Researcher: The target is a type II toxin-antitoxin system RelE/ParE family toxin from Alphaproteobacteria.

Target sequence: MATVVFTPAAEREVDDLHAWISQRAGERIADAFVERIVSYCLGFSTFPERGRKRDDLLPGLRTIGFERRVTIAFVIDGDLVSIEGVFYGGRDFERKTSVNE

Starting nanobody, numbered sequentially: EVQLQASGGGFVQPGGSLRLSCAASGATSNDYVMGWFRQAPGKEREFVSAIRLDRDYFHYYADSVKGRFTISRDNSKNTVYLQMNSLRAEDTATYYCAWADDFLLLLEGAYWGQGTQVTVSS

A model of the two together, with the target as the first chain:
Amino acid sequence: MATVVFTPAAEREVDDLHAWISQRAGERIADAFVERIVSYCLGFSTFPERGRKRDDLLPGLRTIGFERRVTIAFVIDGDLVSIEGVFYGGRDFERKTSVNE
Amino acid sequence: EVQLQASGGGFVQPGGSLRLSCAASGATSNDYVMGWFRQAPGKEREFVSAIRLDRDYFHYYADSVKGRFTISRDNSKNTVYLQMNSLRAEDTATYYCAWADDFLLLLEGAYWGQGTQVTVSS
């Protein structure tokens, strides 16, 4: 079984999503939604080689969707699964590294 | 294009009940969310309730209505209902049915039907 961890960047992205939902639907709903994301990511401990390989963005990177508008980016390193990012909405995660469109 | 028909509003005394309905037509996906928002005069729109219409049933209720309102669906008619019990004056608002491909999009910018007025007055 692999150990699943979140990078500080991924933790901030989850916190930001929580705040966004909290402002629109309340903290209890935001808690429940984020819990589902975290539980989904923790499930990568079994059969972690899922999703789509994105070596074009970062060597070893994989992405997988959670519901239509959340993308989870992660890397498998031995028995460690590192959640590198959690991205919401129409924001293209490829554009995260640039100020240009 | 999804078309939304909301109905069931009216005038009711505090403590009373109303049932709102919203029929959706033109939806082609079985993986979507419908819900209810409301807006009182001079106030911002507020989330009331939502339900996922796929096989993973999820119900969402704003804290202000939890325990008093029940959202449900009839898949054969592509219709959602909002049973509103123990109504209070602060529930007075125009209620809008909303549709979106997912819950986050519902919160961001759902399709809106025409509203139905609910007035709770002593």
């Amino acid at each position: 079984m692999a150990t699943v961890v979140f990078t500080p960047a991924a933790e901030r992205e989850v916190d930001d999503l929580h705040a966004w939902i909290s402002q629109r639907a309340g903290e209890r709903i935001a808690d429940a939604f984020v819990e589902r994301i975290v539980s989904y990511c923790l499930g990568f401990s079994t059969f972690p080689e899922r999703g789509r390989k994105r070596d074009d963005l970062l060597p070893g990177l994989r992405t997988i969707g959670f519901e239509r508008r959340v993308t989870i980016a992660f890397v498998i390193d031995g028995d460690l699964v590192s959640i590198e990012g959690v991205f919401y909405g129409g924001r293209d995660f490829e554009r995260k590294t640039s100020v240009n469109e | 294009e999804v078309q939304l028909q909301a109905s069931g509003g009216g005038f009711v005394q505090p403590g009373g009940s109303l049932r709102l309905s919203c029929a959706a037509s033109g939806a082609t996906s079985n993986d979507y969310v419908m819900g209810w928002f409301r807006q009182a005069p001079g106030k911002e729109r507020e989330f009331v309730s939502a339900i996922r219409l796929d096989r993973d049933y999820f119900h969402y209720y704003a804290d202000s209505v939890k325990g008093r309102f029940t959202i449900s669906r009839d898949n054969s008619k592509n219709t959602v209902y909002l049973q509103m019990n123990s109504l209070r004056a602060e529930d007075t608002a125009t209620y809008y049915c909303a549709w979106a491909d997912d819950f986050l999009l519902l919160l961001e910018g759902a399709y809106w039907g025409q509203g139905t007025q609910v007035t709770v007055s002593s």

Every structure and binding effect discussed here is predicted by computation rather than measured.

Round one changes the binder's CDR3: phenylalanine 103 to tryptophan, leucine 107 to alanine and glutamate 108 to glutamine. What do the old residues touch?

Modeller: Phe103 packs against target Ile29 and Phe33, and Leu107 against target Trp20, Arg24 and Ala25. Glu108 rests on the target's Trp20 and hydrogen-bonds to its Tyr88. The variant ranks far lower, with no reliable pose. Tryptophan may crowd its site while alanine leaves a gap.

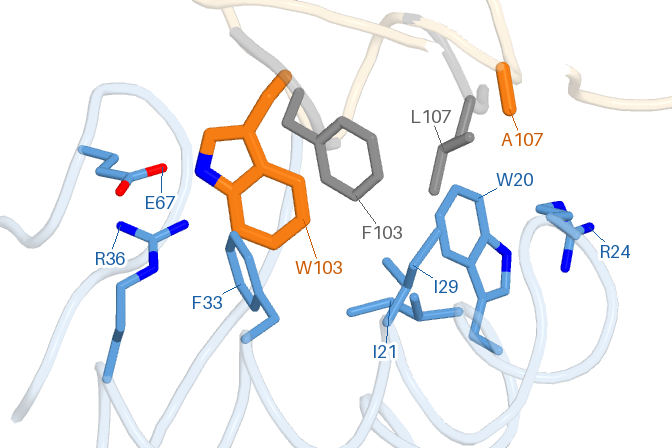
Binder Trp103 and Ala107 overlaid on the earlier pose near target Trp20 and Phe33, with old side chains gray, new ones orange and target residues blue. Only one of the repeated predictions is pictured each time, with dashes for its possible hydrogen bonds; some don't hold up in repeat predictions, and the text doesn't count them.

Researcher: What about phenylalanine 58 to arginine, leucine 104 to phenylalanine and leucine 105 to proline?

Modeller: Phe58, in CDR2, lies against target Arg36. Leu104 contacts target Ile21, Phe33 and Tyr88, with a backbone hydrogen bond to that tyrosine, while Leu105 grazes target Arg69 and Tyr88. The calculation disfavors this set, and its placement is uncertain. Arginine might repel Arg36, or proline might distort the loop.

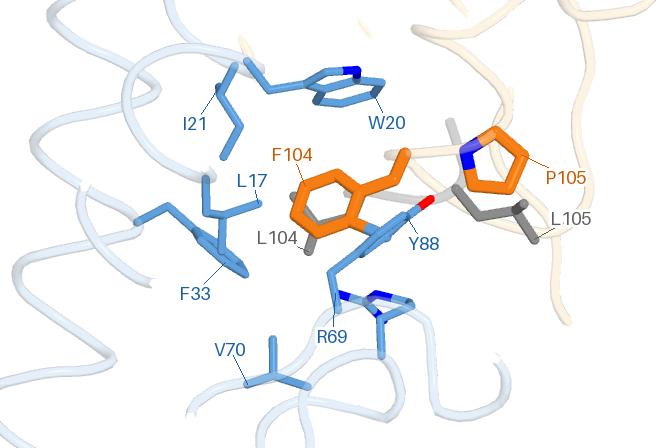
Binder Phe104 and Pro105 near target Ile21, Phe33 and Tyr88.

Researcher: And aspartate 101 to serine, aspartate 102 to glutamate and leucine 107 to serine?

Modeller: Asp101 brushes target Arg68, Asp102 lies against target Arg68 and Arg69, and Leu107 covers the target helix around Trp20. This ranks much lower and yields no dependable pose. A small, polar serine probably replaces leucine's hydrophobic packing poorly.

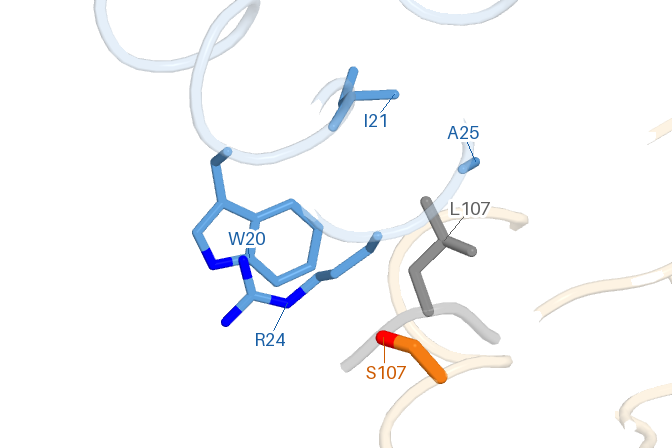
Binder Ser107 overlaid on the earlier pose beside target Trp20, Arg24 and Ala25.

Researcher: Round four has aspartate 102 to asparagine, leucine 104 to isoleucine and leucine 105 to lysine.

Modeller: Asp102 and, loosely, Leu105 meet target Arg69, while Leu104 sits among target Ile21, Phe33 and Tyr88. The variant ranks lower, without a clear binding position. Removing an acid and adding a base beside the target's arginines is plausibly costly.

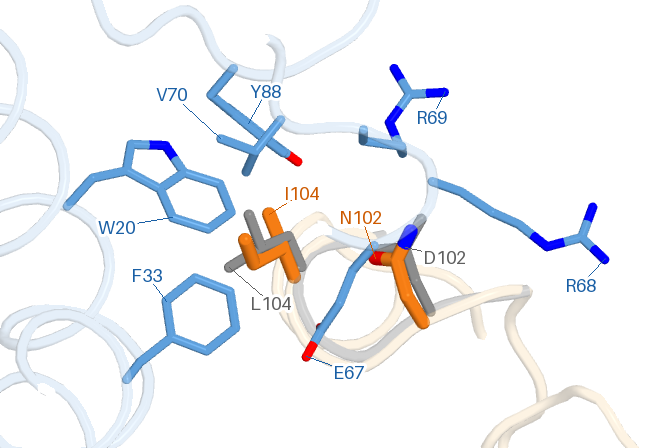
Binder Ile104 and Asn102 overlaid on the earlier pose near target Phe33, Arg68 and Arg69.

Researcher: How about aspartate 31 to glutamate, aspartate 101 to threonine and leucine 107 to methionine?

Modeller: Asp31, in CDR1, and Asp101 both skim target Arg68, and Leu107 leans on target Trp20, Arg24 and Ala25. The combination is strongly disfavored, with no trustworthy structure. Methionine stays hydrophobic, so leucine's shape may matter, though the lost charge at 101 could also contribute.

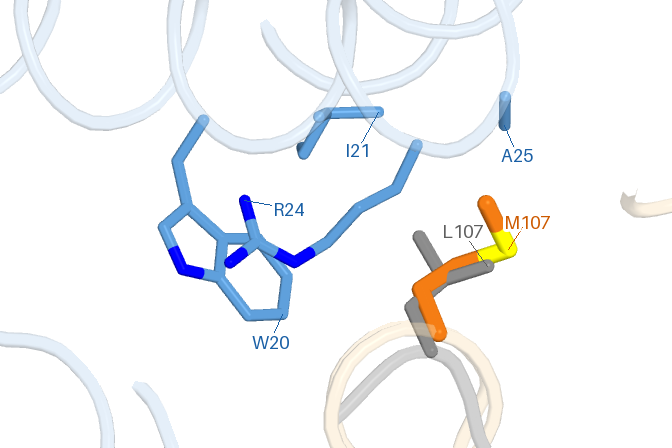
Binder Met107 overlaid on the earlier pose near target Trp20 and Arg24.

Researcher: Next come serine 29 to threonine and leucine 107 to proline.

Modeller: The binder's Ser29 only just reaches target Arg68, whereas Leu107 packs beside target Trp20. The pair ranks far lower, and the complex is poorly defined. Proline seems the likelier cause, since it shortens the side chain and constrains the backbone.

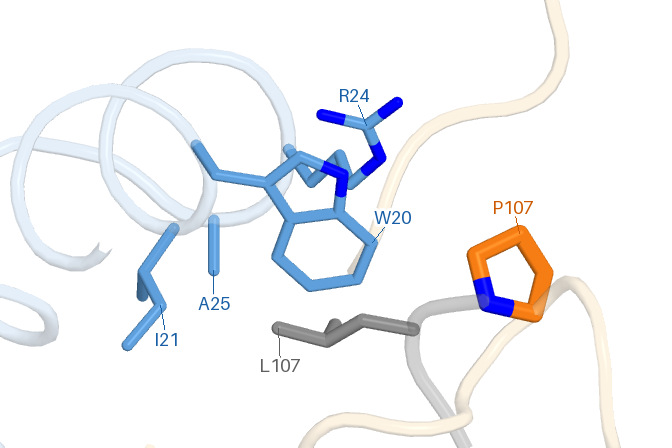
Binder Pro107 overlaid on the earlier pose near target Trp20 and Ala25.

Researcher: What happens with aspartate 31 to serine, phenylalanine 103 to tyrosine and glutamate 108 to tyrosine?

Modeller: Asp31 sits at the edge of target Arg68, Phe103 meets target Ile29 and Phe33, and Glu108 bonds to target Tyr88. The calculation heavily disfavors the variant and settles on no pose. A bulky ring at 108 may not reproduce glutamate's hydrogen bond.

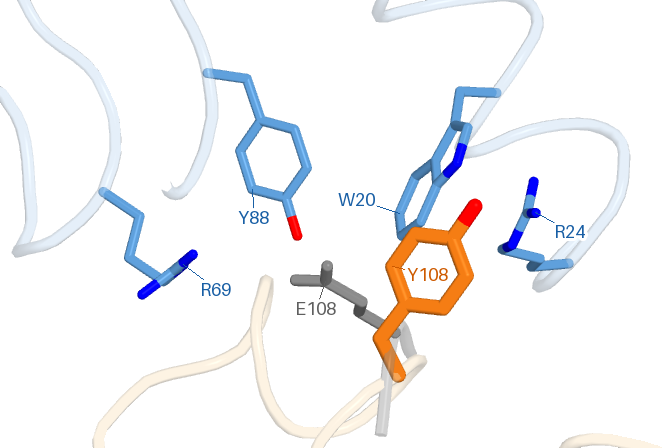
Binder Tyr108 overlaid on the earlier pose near target Trp20 and Tyr88.

Researcher: And serine 29 to glycine with phenylalanine 103 to tyrosine?

Modeller: The binder's Ser29 is marginal to target Arg68, and Phe103 rests on target Ile29 and Phe33. This ranks much lower, with the placement unresolved. Both tyrosine variants at 103 fall steeply, suggesting that a hydroxyl is unwelcome on this nonpolar patch.

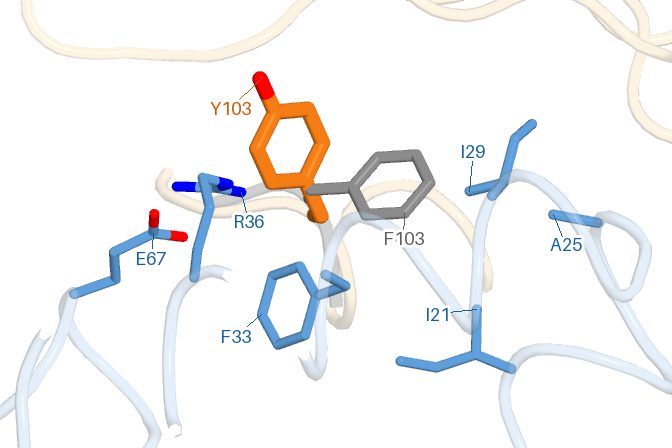
Binder Tyr103 overlaid on the earlier pose near target Ile29 and Phe33.

Researcher: Round nine combines arginine 52 to lysine, phenylalanine 58 to methionine and glutamate 108 to arginine.

Modeller: Arg52, in CDR2, forms a salt bridge with target Glu67. Phe58 contacts target Arg36, and Glu108 contacts target Trp20 and Tyr88. The set is strongly disfavored and has no credible pose. Reversing the charge at 108 on so basic a surface is one possible cause.

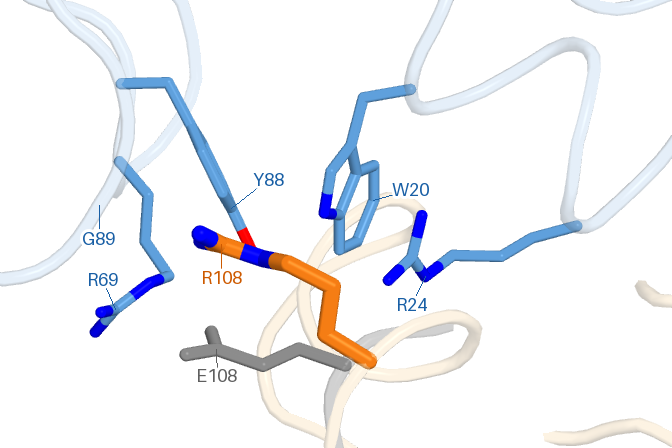
Binder Arg108 overlaid on the earlier pose near target Arg24, Arg69 and Tyr88.

Researcher: What about aspartate 31 to tryptophan and phenylalanine 103 to leucine?

Modeller: Asp31 lightly touches target Arg68, and Phe103 packs against target Ile29 and Phe33. The pair ranks far lower, leaving the contacts uncertain. Leucine may lack the flat surface this patch suits, although the large tryptophan could interfere too.

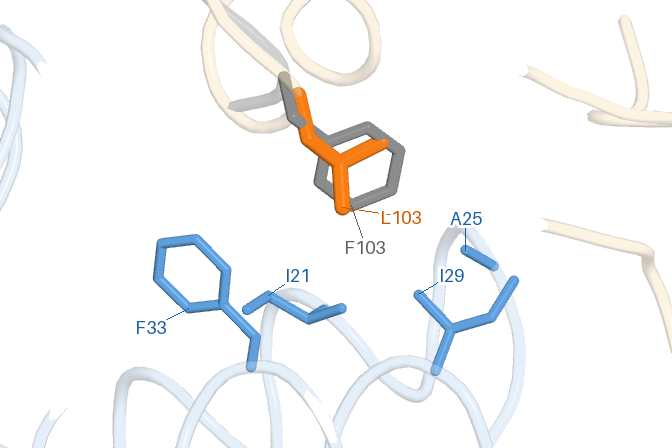
Binder Leu103 near target Ile29 and Phe33.

Researcher: And aspartate 102 to threonine with leucine 107 to asparagine?

Modeller: Asp102 adjoins target Arg68 and Arg69, and Leu107 lies on the helix carrying target Trp20. The calculation sharply disfavors this, again without a firm pose. It probably sacrifices both charge attraction and hydrophobic packing. The starting sequence remains the working design.

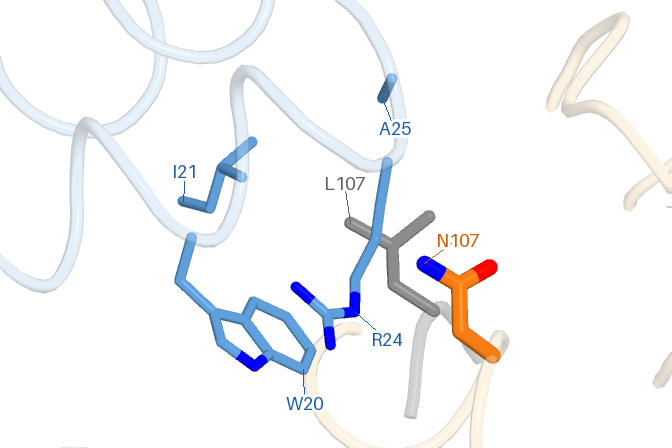
Binder Asn107 overlaid on the earlier pose near target Trp20 and Arg24.

Researcher: Round twelve has tyrosine 57 to glycine and phenylalanine 58 to isoleucine.

Modeller: In CDR2, Tyr57 makes no lasting target contact, and Phe58 lies against target Arg36. This ranks higher, and both edits enter the working design. Gly57 has no steady contact either, and Ile58 only grazes Arg36, so the contacts don't explain the gain.

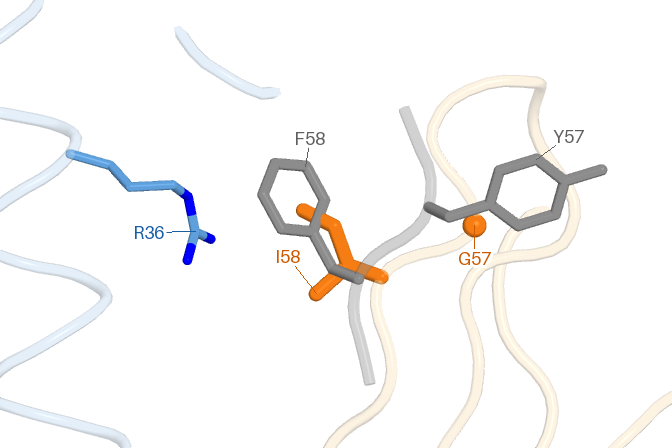
Binder Ile58 and Gly57 with target Arg36.

Researcher: How do arginine 52 to serine and aspartate 101 to glutamate fare?

Modeller: In the working design, Arg52 pairs with target Glu67 but also sits near the like charge of target Arg36. Asp101 packs against target Arg68. The calculation favors the pair, so both carry forward. Ser52 makes no steady contact, Glu101 forms a salt bridge with Arg68, and the binder's Glu108 gains packing against target Tyr88. Longer reach at 101 and less repulsion at 52 may together outweigh the lost bridge to Glu67.

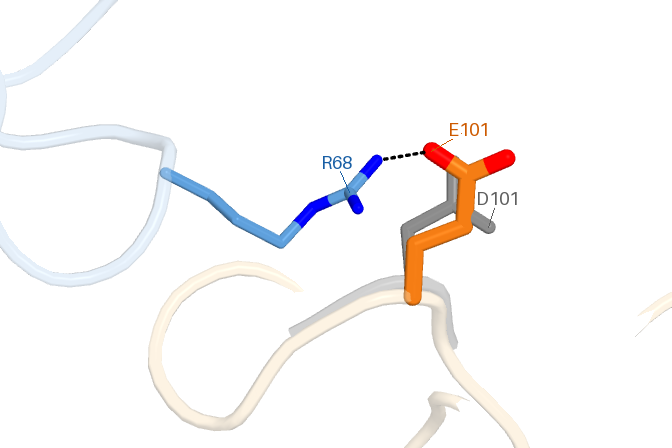
Binder Glu101 beside target Arg68.

Researcher: Next are phenylalanine 103 to leucine and leucine 104 to phenylalanine.

Modeller: Phe103 covers target Ile29 and Phe33, while Leu104 fits against target Ile21, Phe33 and Tyr88. The swap ranks far below the working design, with no reliable pose. The composition is unchanged, which suggests that each site needs its own shape.

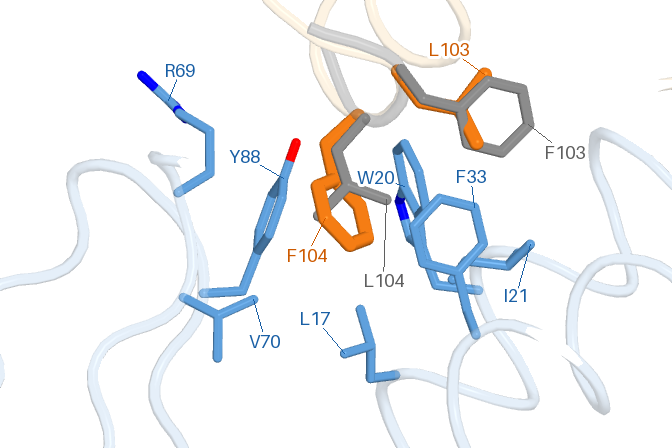
Binder Leu103 and Phe104 near target Ile21, Phe33 and Tyr88.

Researcher: What about phenylalanine 103 to leucine, leucine 107 to isoleucine and glutamate 108 to glutamine?

Modeller: Phe103 meets target Ile29 and Phe33, Leu107 meets target Trp20, Arg24 and Ala25, and Glu108 touches Trp20 and bonds to target Tyr88. These edits are heavily disfavored, and the placement is uncertain. Even modest changes may spoil a close fit, though every variant with leucine at 103 ranks far lower, so that edit could be enough.

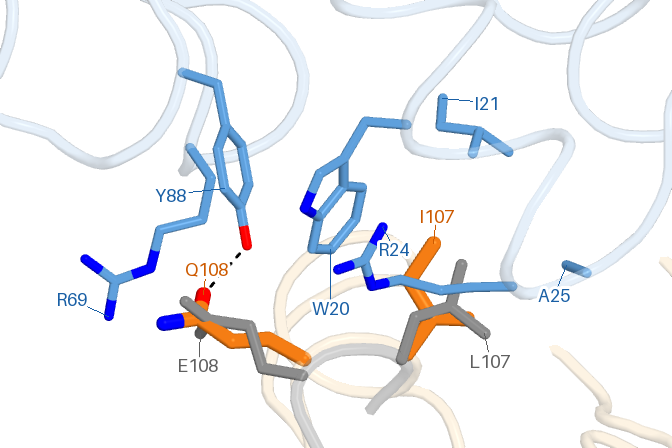
Binder Ile107 and Gln108 near target Trp20, Arg24 and Tyr88.

Researcher: And leucine 53 to methionine, leucine 105 to glutamate and alanine 110 to proline?

Modeller: Leu53 and Ala110 have no persistent target contact, and Leu105 skims target Arg69 and Tyr88. The variant ranks higher and becomes the working design. Glu105 packs against Arg69 and forms a salt bridge with it, while Met53 and Pro110 still lack steady contacts. The binder's Tyr60 gains a hydrogen bond to target Arg36, and Glu108 loses its packing on Tyr88. The new charge pair is a plausible reason, but its effect isn't isolated.

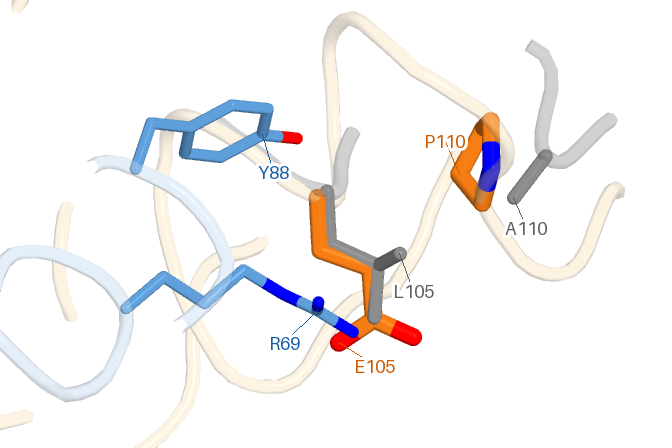
Binder Glu105 and Pro110 with target Arg69 and Tyr88.

Researcher: Which design comes out best overall?

Modeller: That one, carrying the edits from rounds twelve, thirteen and sixteen. It ranks far higher than the start, with a moderately confident predicted interface.

Final sequence: EVQLQASGGGFVQPGGSLRLSCAASGATSNDYVMGWFRQAPGKEREFVSAISMDRDGIHYYADSVKGRFTISRDNSKNTVYLQMNSLRAEDTATYYCAWAEDFLELLEGPYWGQGTQVTVSS

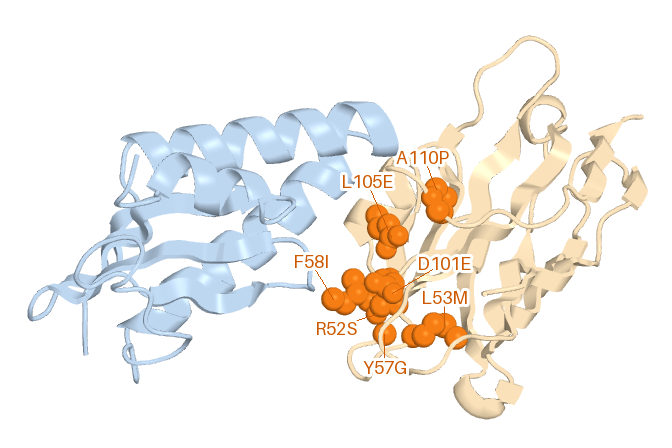
The final complex, with the target pale blue, the binder pale orange and side chains that differ from the start as orange spheres.

Researcher: What does this target want from a binder?

Modeller: The predictions favor a closely fitted hydrophobic core in CDR3: Phe103 on target Ile29 and Phe33, Leu104 among target Leu17, Ile21, Phe33 and Tyr88, and Leu107 on target Trp20, Arg24 and Ala25. Beside it, Glu108 hydrogen-bonds to Tyr88.

They also favor acids facing the target's Arg68 and Arg69. In the final model, binder Asp31 forms a salt bridge with Arg68, Glu101 now only packs against it, and Asp102 and Glu105 both pair with Arg69. The framework contributes too: binder Phe47 and Tyr60 pack against target Ile29, Tyr60 bonds to target Arg36, and Tyr61 and Asp63 hold target Arg28.

The calculations argue against replacing binder residues 102, 103, 104, 107 or 108, even conservatively, and against adding positive charge near the target's arginines. Since edits always come in groups, these preferences are inferences from the overall pattern.